# Mutations in an antibody Fv modeled against the Era KH domain

The target is the type-2 KH domain of the GTPase Era from Fusobacterium nucleatum subsp. nucleatum.

Target sequence: TRDEIPHSVAIEIINVERKEGKKDKFDINIYVERDSQKGIIIGKDGKMLKEIGVEARKEIEELLGEKIYLGLWVKVKD

Starting antibody Fv: VH: EVKLVESGGGLVKPGGSLKLSCAASGFTFSDHFMSWVRQSPEKRLEWVAEVSTDGKEKYYPDTVTGRFTISRDNAKNILYLEMSSLRSEDTAMYYCTRVSGLDGSVGLFSYWGQGTLVTVSA VL: DILLTQSPASLSASVGETVTITCRASENIRDRLAWYQQKQGKSPQLLVYNANKLAEGVPSRFSGSGSDTQFSLKINTLQPEDFGTYYCQHDYPFTATFGGGTKLEIK

Predicted structure:
């Protein structure tokens, strides 16, 4: 997992599913420290989280050379 | 109020082309991902294109990749779908949709237009 | 491809009855399942998101449940305006897929 995230945000890959002839599926948690930060990461009508997902998927697809499924969840770190 | 109005549908022969338009009002168009979803005569729904807020990232399922191009004009608040190499299975009602986020979900289709009909027939 | 299979394909029921329709995913999609209602001659409308959360303005007689691969939509005390077709949709942002639909008709 990536251990360096700017400011109070952390990322964890929960699950990676790989099947021959199928897109890999990545499930990722984005952790914030407080509930108020959750709204900031999601953004107005989900815009910020959607943009984060676009960038993450783009980077993963460039690294792997293939298309993937990407799921994101924003959670408060306890 | 959010309003999405599609136009440009019609009757086209296989191999032909059409360009659909969707006029958007009642929201800040440039703040939202936009999509096209179609509904076949058998009433099956299929997502067929999505475009990012600035228009630079475009996404398609395999069924239309290479044949359909989504684009947007943020100055005019218009979403487009250019369709080429049309096939009979592309016959459908085409809906303009605004992609919305609710409580961490970011792939919801919460606002739909009334649709524009595309018929592909010999 | 993550496929969604709805059942039943059609259902007849009377006003006042309670009905349940189901959606099965071919792979684990966690809670990323939405339900849409389409009335005759209209475009679809969002009813439920995140498996069990009601969209704004949706009556409380609707409820969603399930997770991972099995999901249900329950409509308590059917009203005349509830007849139409219901679709499930998984919410992976760039690969959305809909179920085949369940048509709910008046008995």
């Amino acid at each position: 997992t990536r251990d360096e995230i700017p400011h109070s945000v952390a990322i964890e890959i929960i699950n990676v599913e790989r099947k021959e002839g199928k897109k890999d599926k990545f499930d990722i948690n984005i952790y914030v420290e407080r509930d108020s930060q959750k709204g900031i990461i999601i953004g107005k009508d989900g815009k910020m989280l959607k943009e984060i997902g676009v960038e993450a998927r783009k980077e993963i697809e460039e690294l792997l050379g293939e298309k993937i499924y990407l799921g994101l969840w924003v959670k408060v770190k306890d | 109020e959010v309003k999405l109005v599609e136009s440009g549908g019609g009757l086209v022969k296989p191999g032909g082309s059409l360009k659909l338009s969707c006029a958007a009002s009642g929201f800040t168009f440039s703040d939202h991902f936009m999509s096209w979803v179609r509904q076949s005569p058998e009433k099956r729904l299929e997502w067929v294109a999505e475009v990012s807020t600035d228009g630079k990232e475009k996404y398609y399922p395999d069924t239309v990749t290479g044949r359909f191009t989504i684009s947007r004009d943020n100055a005019k608040n218009i979403l487009y779908l250019e369709m080429s190499s049309l096939r009979s299975e592309d016959t459908a009602m085409y809906y303009c949709t605004r992609v919305s986020g609710l409580d961490g979900s970011v792939g919801l289709f919460s606002y739909w237009g009334q649709g524009t009909l595309v018929t592909v027939s010999a | 491809d993550i496929l969604l299979t709805q059942s039943p394909a059609s259902l007849s029921a009377s006003v006042g009855e309670t009905v349940t329709i189901t959606c099965r995913a071919s792979e684990n999609i966690r809670d990323r399942l939405a339900w849409y209602q389409q009335k005759q001659g209209k475009s679809p409308q969002l009813l439920v998101y995140n498996a069990n959360k009601l969209a704004e303005g949706v009556p409380s007689r609707f409820s969603g449940s399930g997770s991972d691969t099995q999901f249900s939509l329950k409509i308590n005390t059917l009203q005349p305006e509830d007849f139409g077709t219901y679709y499930c949709q998984h919410d992976y942002p760039f690969t959305a897929t809909f179920g085949g639909g369940t048509k709910l008709e008046i008995k």

The site spans a lysine-rich helical face, including target Lys47, Lys50, Val54, Arg57 and Lys58, a loop bearing Asp45, and strands bearing Glu17, Asp27 and Tyr69 through Lys75. Numbering is sequential along each chain, without an antibody numbering scheme. All structures here are computed rather than measured, so every effect on binding is a prediction.

## Light-chain P93V

Light-chain Pro93, in CDR-L3, only grazes target Leu70. Carrying P93V, the modeled complex appears about as stable as that of the starting design, which is retained. Valine rests against Leu70 and makes backbone hydrogen bonds with it and target Arg57. The loss of a hydrogen bond between light-chain Asp1 and target Tyr69 may offset these gains.

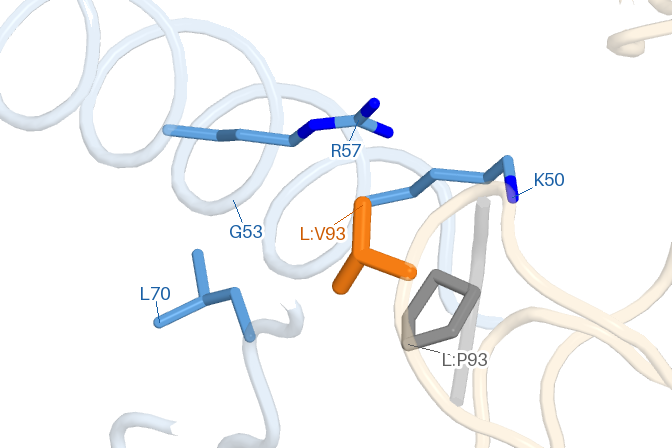
Light-chain P93V near target Lys50, Gly53, Arg57 and Leu70, with the old side chain gray, the new one orange and target residues blue. Dashes in these pictures mark polar contacts in a single prediction; the discussion ignores those that don't recur across predictions.

## Heavy-chain G101F

Heavy-chain Gly101, in CDR-H3, hydrogen-bonds through its backbone to target Asp45. In this model, G101F appears to leave the binder far worse at binding the target. The candidate cannot be placed reliably. A phenyl ring may crowd this close approach, or the loop may need a conformation that only glycine readily adopts.

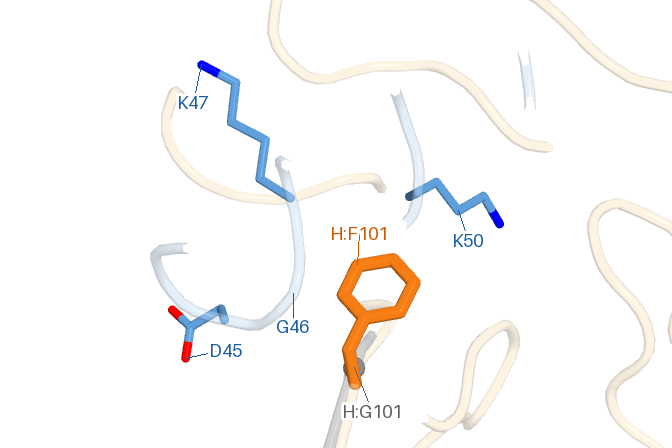
Heavy-chain G101F near target Asp45, Gly46, Lys47 and Lys50.

## Heavy-chain S100G and light-chain I29N

Heavy-chain Ser100 has only marginal contact with target Asp45, as does light-chain Ile29 with target Trp73. In a word, the prediction for S100G with I29N is worse. Both replacements remain peripheral, and the contacts do not explain the decline. Either mutation might loosen its own loop.

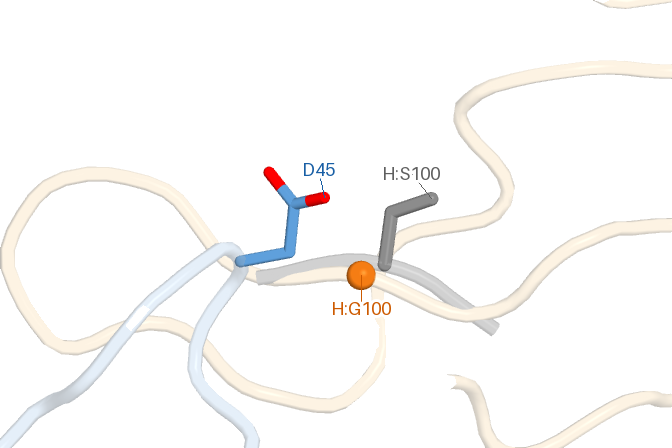
Heavy-chain S100G near target Asp45.

## Heavy-chain F33L

Heavy-chain Phe33, in CDR-H1, lies against target Lys50 and Val54. In the F33L candidate, predicted binding is weaker than in the best design so far. Its position on the target is uncertain. Leucine is hydrophobic too, so the size or flat shape of the ring probably matters.

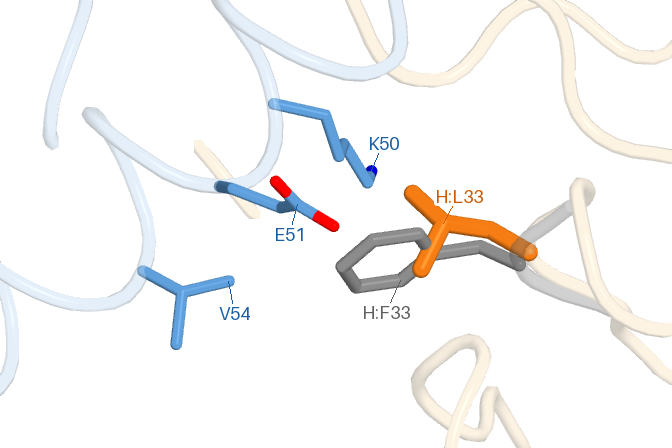
Heavy-chain F33L, overlaid on the earlier design's pose, near target Lys50, Glu51 and Val54.

## Heavy-chain D31E and light-chain R32N

Heavy-chain Asp31 forms a salt bridge with target Lys47, while light-chain Arg32 leans on target Trp73 and hydrogen-bonds to the Leu72 backbone. Relative to the best design so far, D31E with R32N is predicted to disfavor complex formation. No dependable pose emerges. Glutamate keeps its charge whereas asparagine loses arginine's charge and reach, but the two effects cannot be separated.

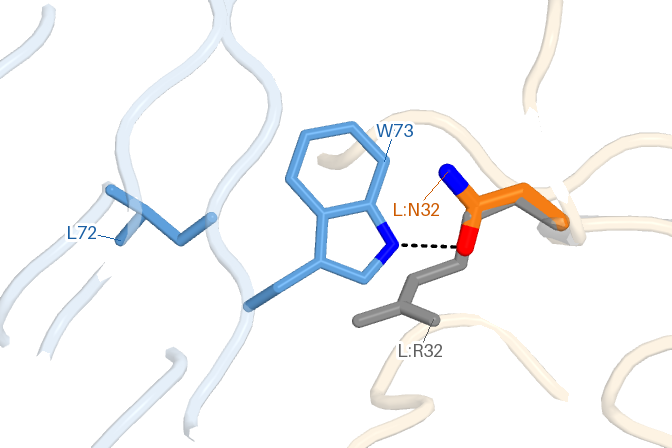
Light-chain R32N near target Leu72 and Trp73.

## Light-chain R30Y

Light-chain Arg30, in CDR-L1, pairs with target Asp27 and lies along Trp73. Carrying R30Y, the candidate is expected to be a weaker binder than the best design so far. Its placement is unresolved. Tyrosine cannot form the salt bridge and may fit beside Trp73 less well than a long, flexible arginine.

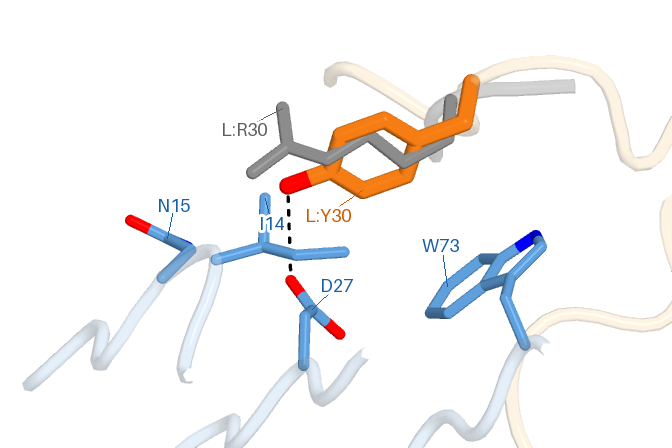
Light-chain R30Y near target Ile14, Asn15, Asp27 and Trp73.

## Heavy-chain F33S

Heavy-chain Phe33 covers target Lys50 and Val54. Carrying F33S, the modeled complex appears far less stable than that of the best design so far. The model finds no trustworthy arrangement. Serine removes nearly all the nonpolar surface, which plausibly explains why it fares worse than leucine.

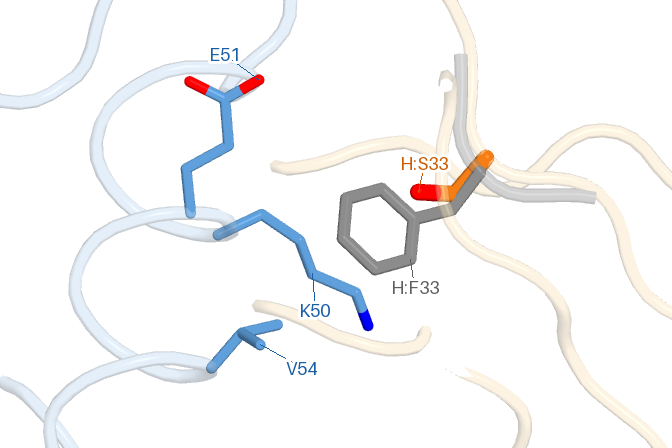
Heavy-chain F33S, overlaid on the earlier design's pose, near target Lys50, Glu51 and Val54.

## Light-chain T95I

Light-chain Thr95, in CDR-L3, sits against target Tyr69. In this model, T95I appears to leave binding about the same, and it is not kept. Isoleucine preserves the contact, while light-chain Asp1 loses a hydrogen bond to Tyr69. Extra hydrophobicity seems to offer little here.

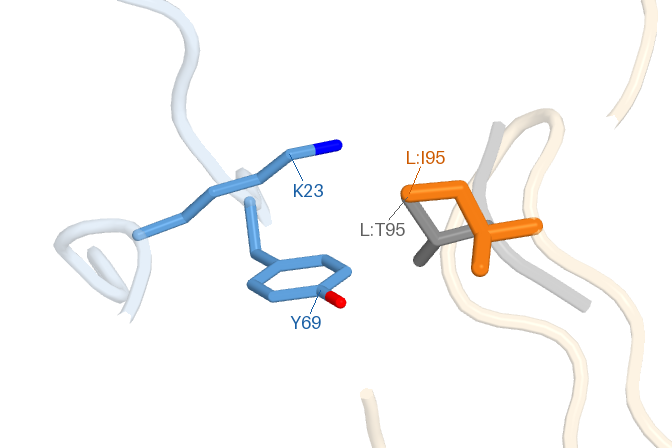
Light-chain T95I near target Lys23 and Tyr69.

## Heavy-chain G104D and light-chain Y92F

Heavy-chain Gly104 skims target Ile42, Leu49 and Leu72. Light-chain Tyr92 contacts target Lys25, Tyr69, Leu70, Gly71 and Trp73 and hydrogen-bonds to Asp27. The predicted verdict on G104D with Y92F is better, and this becomes the best design so far.

Heavy-chain Asp104 reaches target Val74 and hydrogen-bonds to its backbone. Light-chain Phe92 retains most ring contacts but loses Trp73 and the Asp27 bond. The new backbone anchor may help, although neither mutation is tested alone.

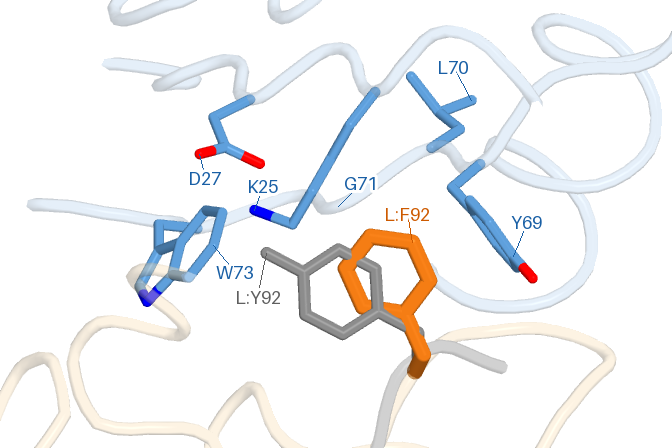
Light-chain Y92F near target Lys25, Asp27, Tyr69, Leu70, Gly71 and Trp73.

## Heavy-chain D104F and light-chain T95G

Heavy-chain Asp104 engages target Val74, and light-chain Thr95 now only brushes target Tyr69. With D104F and T95G, computed binding is far weaker than in the best design so far. The candidate has no reliable pose. Phenylalanine cannot make the side-chain hydrogen bond and glycine may slacken CDR-L3, so either could be responsible.

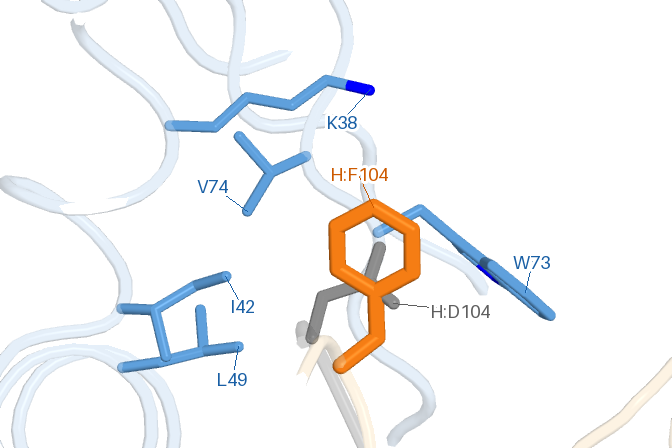
Heavy-chain D104F near target Lys38, Ile42, Leu49, Trp73 and Val74.

## Light-chain E27R

Light-chain Glu27, in CDR-L1, sits close to the likewise negative target Glu17. Relative to the best design so far, E27R is predicted to favor complex formation, and it is carried forward. Arginine forms a salt bridge with Glu17 and a hydrogen bond to the target Lys23 backbone. Turning repulsion into attraction is the likely reason.

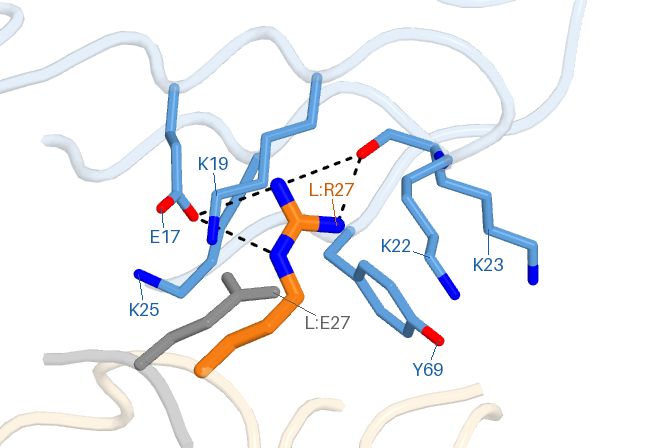
Light-chain E27R near target Glu17, Lys19, Lys22, Lys23, Lys25 and Tyr69.

## Heavy-chain E57D

Heavy-chain Glu57, in CDR-H2, forms a salt bridge with target Lys58. Carrying E57D, the candidate is expected to bind much like the best design so far, so glutamate stays. Aspartate keeps the bridge, probably because the flexible lysine accommodates a shorter partner.

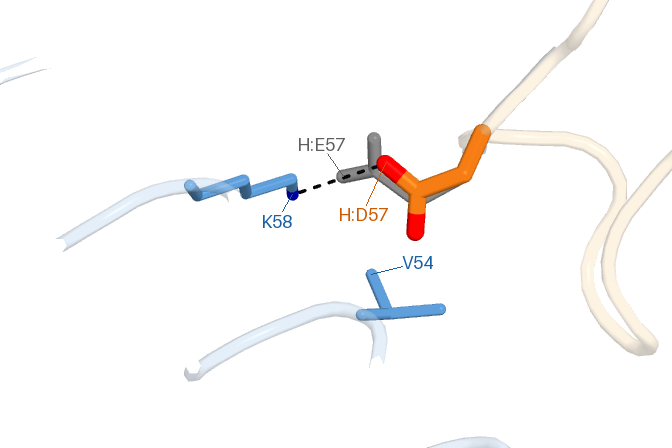
Heavy-chain E57D near target Val54 and Lys58.

## Light-chain P93V and F94V

Light-chain Pro93 now makes a backbone hydrogen bond to target Arg57, and light-chain Phe94 lies across target Lys50, Val54 and Arg57. Carrying P93V and F94V, the modeled complex appears more stable than that of the best design so far, and both mutations are kept.

Light-chain Val93 nestles among target Gly53, Val54, Arg57, Leu70 and Leu72 and, having the amide hydrogen that proline lacks, bonds backbone to backbone with Leu70. Light-chain Val94 contacts Arg57, while several heavy-chain polar contacts with target Asp45 disappear. Since P93V alone was neutral in the starting design, the smaller neighbor may let it settle more deeply, though F94V is never isolated.

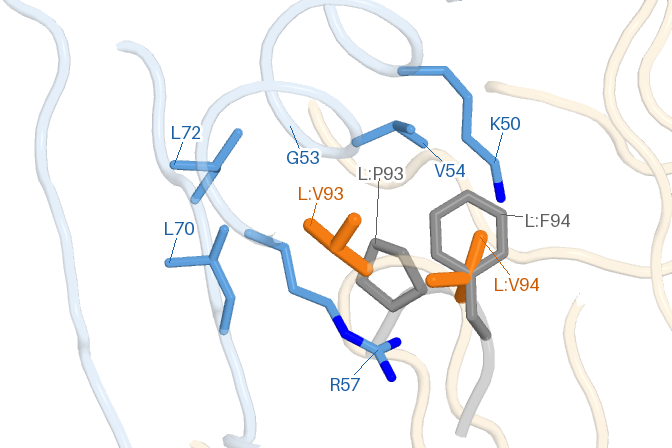
Light-chain P93V and F94V near target Lys50, Gly53, Val54, Arg57, Leu70 and Leu72.

## Heavy-chain V99P and V106A

Heavy-chain Val99 hardly meets target Lys50, whereas heavy-chain Val106 contacts target Gly46, Leu49 and Lys50, with a backbone hydrogen bond to the last. In this model, V99P with V106A leaves binding essentially unchanged, and neither is kept. Proline stays peripheral, and alanine retains only the Lys50 interactions. A restored salt bridge between heavy-chain Arg98 and target Asp45 may compensate.

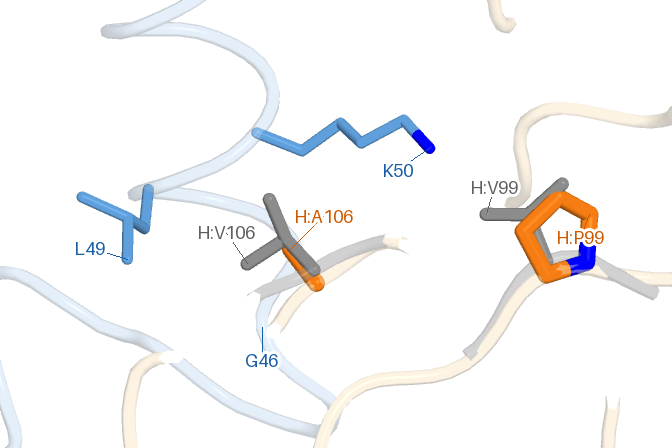
Heavy-chain V106A and V99P near target Gly46, Leu49 and Lys50.

## Light-chain T95E

Light-chain Thr95 rests against target Tyr69. Summed up in a word, the prediction for T95E is better, making this the best design so far. Glutamate keeps that contact and adds a salt bridge with target Arg57. Nearby, light-chain Ile2 trades Tyr69 for target Lys25, and light-chain Arg27 gains a bridge to target Asp27. Isoleucine at position 95 brought no gain earlier, suggesting that charge is what helps.

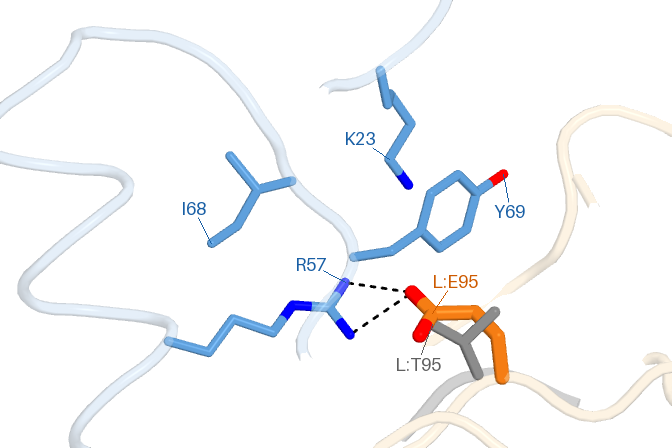
Light-chain T95E near target Lys23, Arg57, Ile68 and Tyr69.

## Heavy-chain F33Q

Heavy-chain Phe33 still lies against target Lys50 and Val54. In the F33Q candidate, predicted binding is weaker than in the best design so far. Glutamine only grazes target Lys50 and Glu51 and leaves Val54, and hydrogen bonds regained at target Asp45 do not rescue it. Together with leucine and serine, this points to a preference for a broad aromatic face.

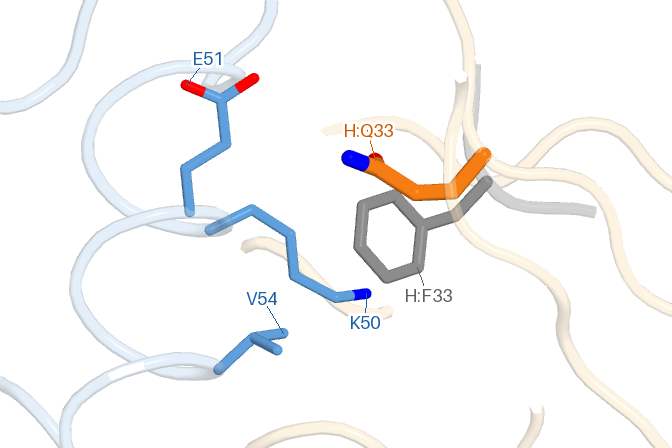
Heavy-chain F33Q near target Lys50, Glu51 and Val54.

## Light-chain R30V and V94Q

Light-chain Arg30 now hydrogen-bonds to target Asn29 and contacts Trp73, close to the likewise positive Lys75. Light-chain Val94 has faint contact with target Lys50, Val54 and Arg57. Relative to the best design so far, R30V with V94Q is predicted to disfavor complex formation.

Light-chain Val30 keeps Trp73 but loses Asn29, while light-chain Gln94 meets Val54 and makes a backbone bond to Arg57. Heavy-chain Val106 also loses its hydrogen bond to target Lys50. Removing arginine may contribute, as with R30Y, but the mutations are confounded.

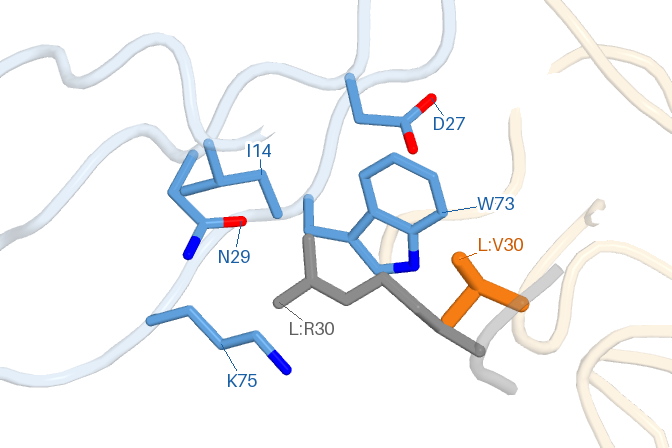
Light-chain R30V near target Ile14, Asp27, Asn29, Trp73 and Lys75.

## Heavy-chain Y59F

Heavy-chain Tyr59, in CDR-H2, lies against target Arg57. Carrying Y59F, the candidate is expected to bind about as well as the best design so far, so tyrosine stays. Phenylalanine keeps Arg57 and adds target Val54, while light-chain Arg27 loses its bridge to target Asp27. The hydroxyl seems dispensable.

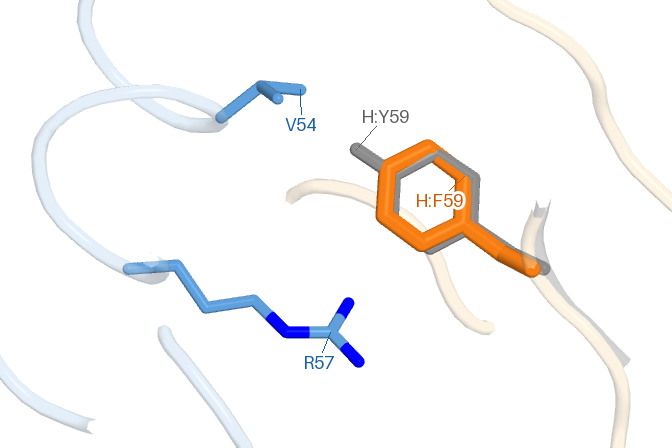
Heavy-chain Y59F near target Val54 and Arg57.

## The final design

The best design overall combines heavy-chain G104D with light-chain E27R, Y92F, P93V, F94V and T95E. It is predicted to bind far better than the starting design, and its interface is modeled with confidence.

Final sequence: VH: EVKLVESGGGLVKPGGSLKLSCAASGFTFSDHFMSWVRQSPEKRLEWVAEVSTDGKEKYYPDTVTGRFTISRDNAKNILYLEMSSLRSEDTAMYYCTRVSGLDDSVGLFSYWGQGTLVTVSA VL: DILLTQSPASLSASVGETVTITCRASRNIRDRLAWYQQKQGKSPQLLVYNANKLAEGVPSRFSGSGSDTQFSLKINTLQPEDFGTYYCQHDFVVEATFGGGTKLEIK

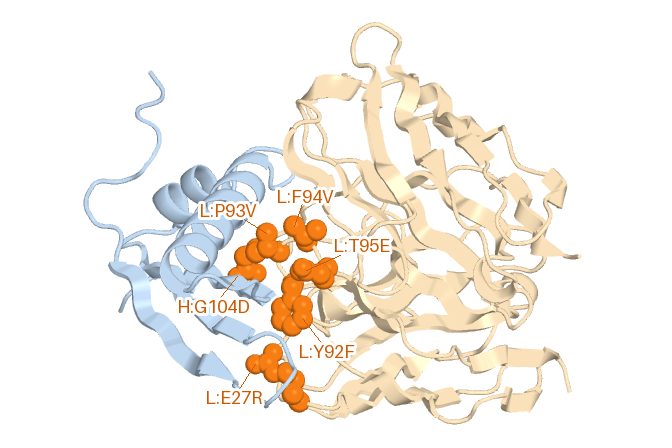
The final complex, with the target pale blue, the binder pale orange and side chains that differ from the start as orange spheres.

## What the predictions favor

The predictions favor charges matched to each patch. Heavy-chain Asp31, Glu50, Glu57 and Asp103 pair with target Lys47, Lys50, Lys58 and Lys38, respectively, and light-chain Glu95 pairs with target Arg57. Either acid serves at heavy-chain position 57. Target Glu17 and Asp27 instead call for a positive partner, supplied by light-chain Arg27.

Between these charges, the models favor a close nonpolar fit: heavy-chain Phe33 over target Lys50 and Val54, a ring at light-chain position 92 beside target Tyr69, and valines at light-chain positions 93 and 94, the first reaching target Leu70 and Leu72. Light-chain Arg30 and Arg32 flank target Trp73. Heavy-chain Gly101 and Asp104 hydrogen-bond to the backbone at target Asp45 and Val74, although the evidence for Asp104, like that for light-chain Arg32, Phe92 and Val94, comes from paired mutations.

The predictions argue against an acid facing target Glu17, a bulky ring at heavy-chain position 101, replacing light-chain Arg30 with an uncharged residue, and exchanging heavy-chain Phe33 for a smaller or polar side chain.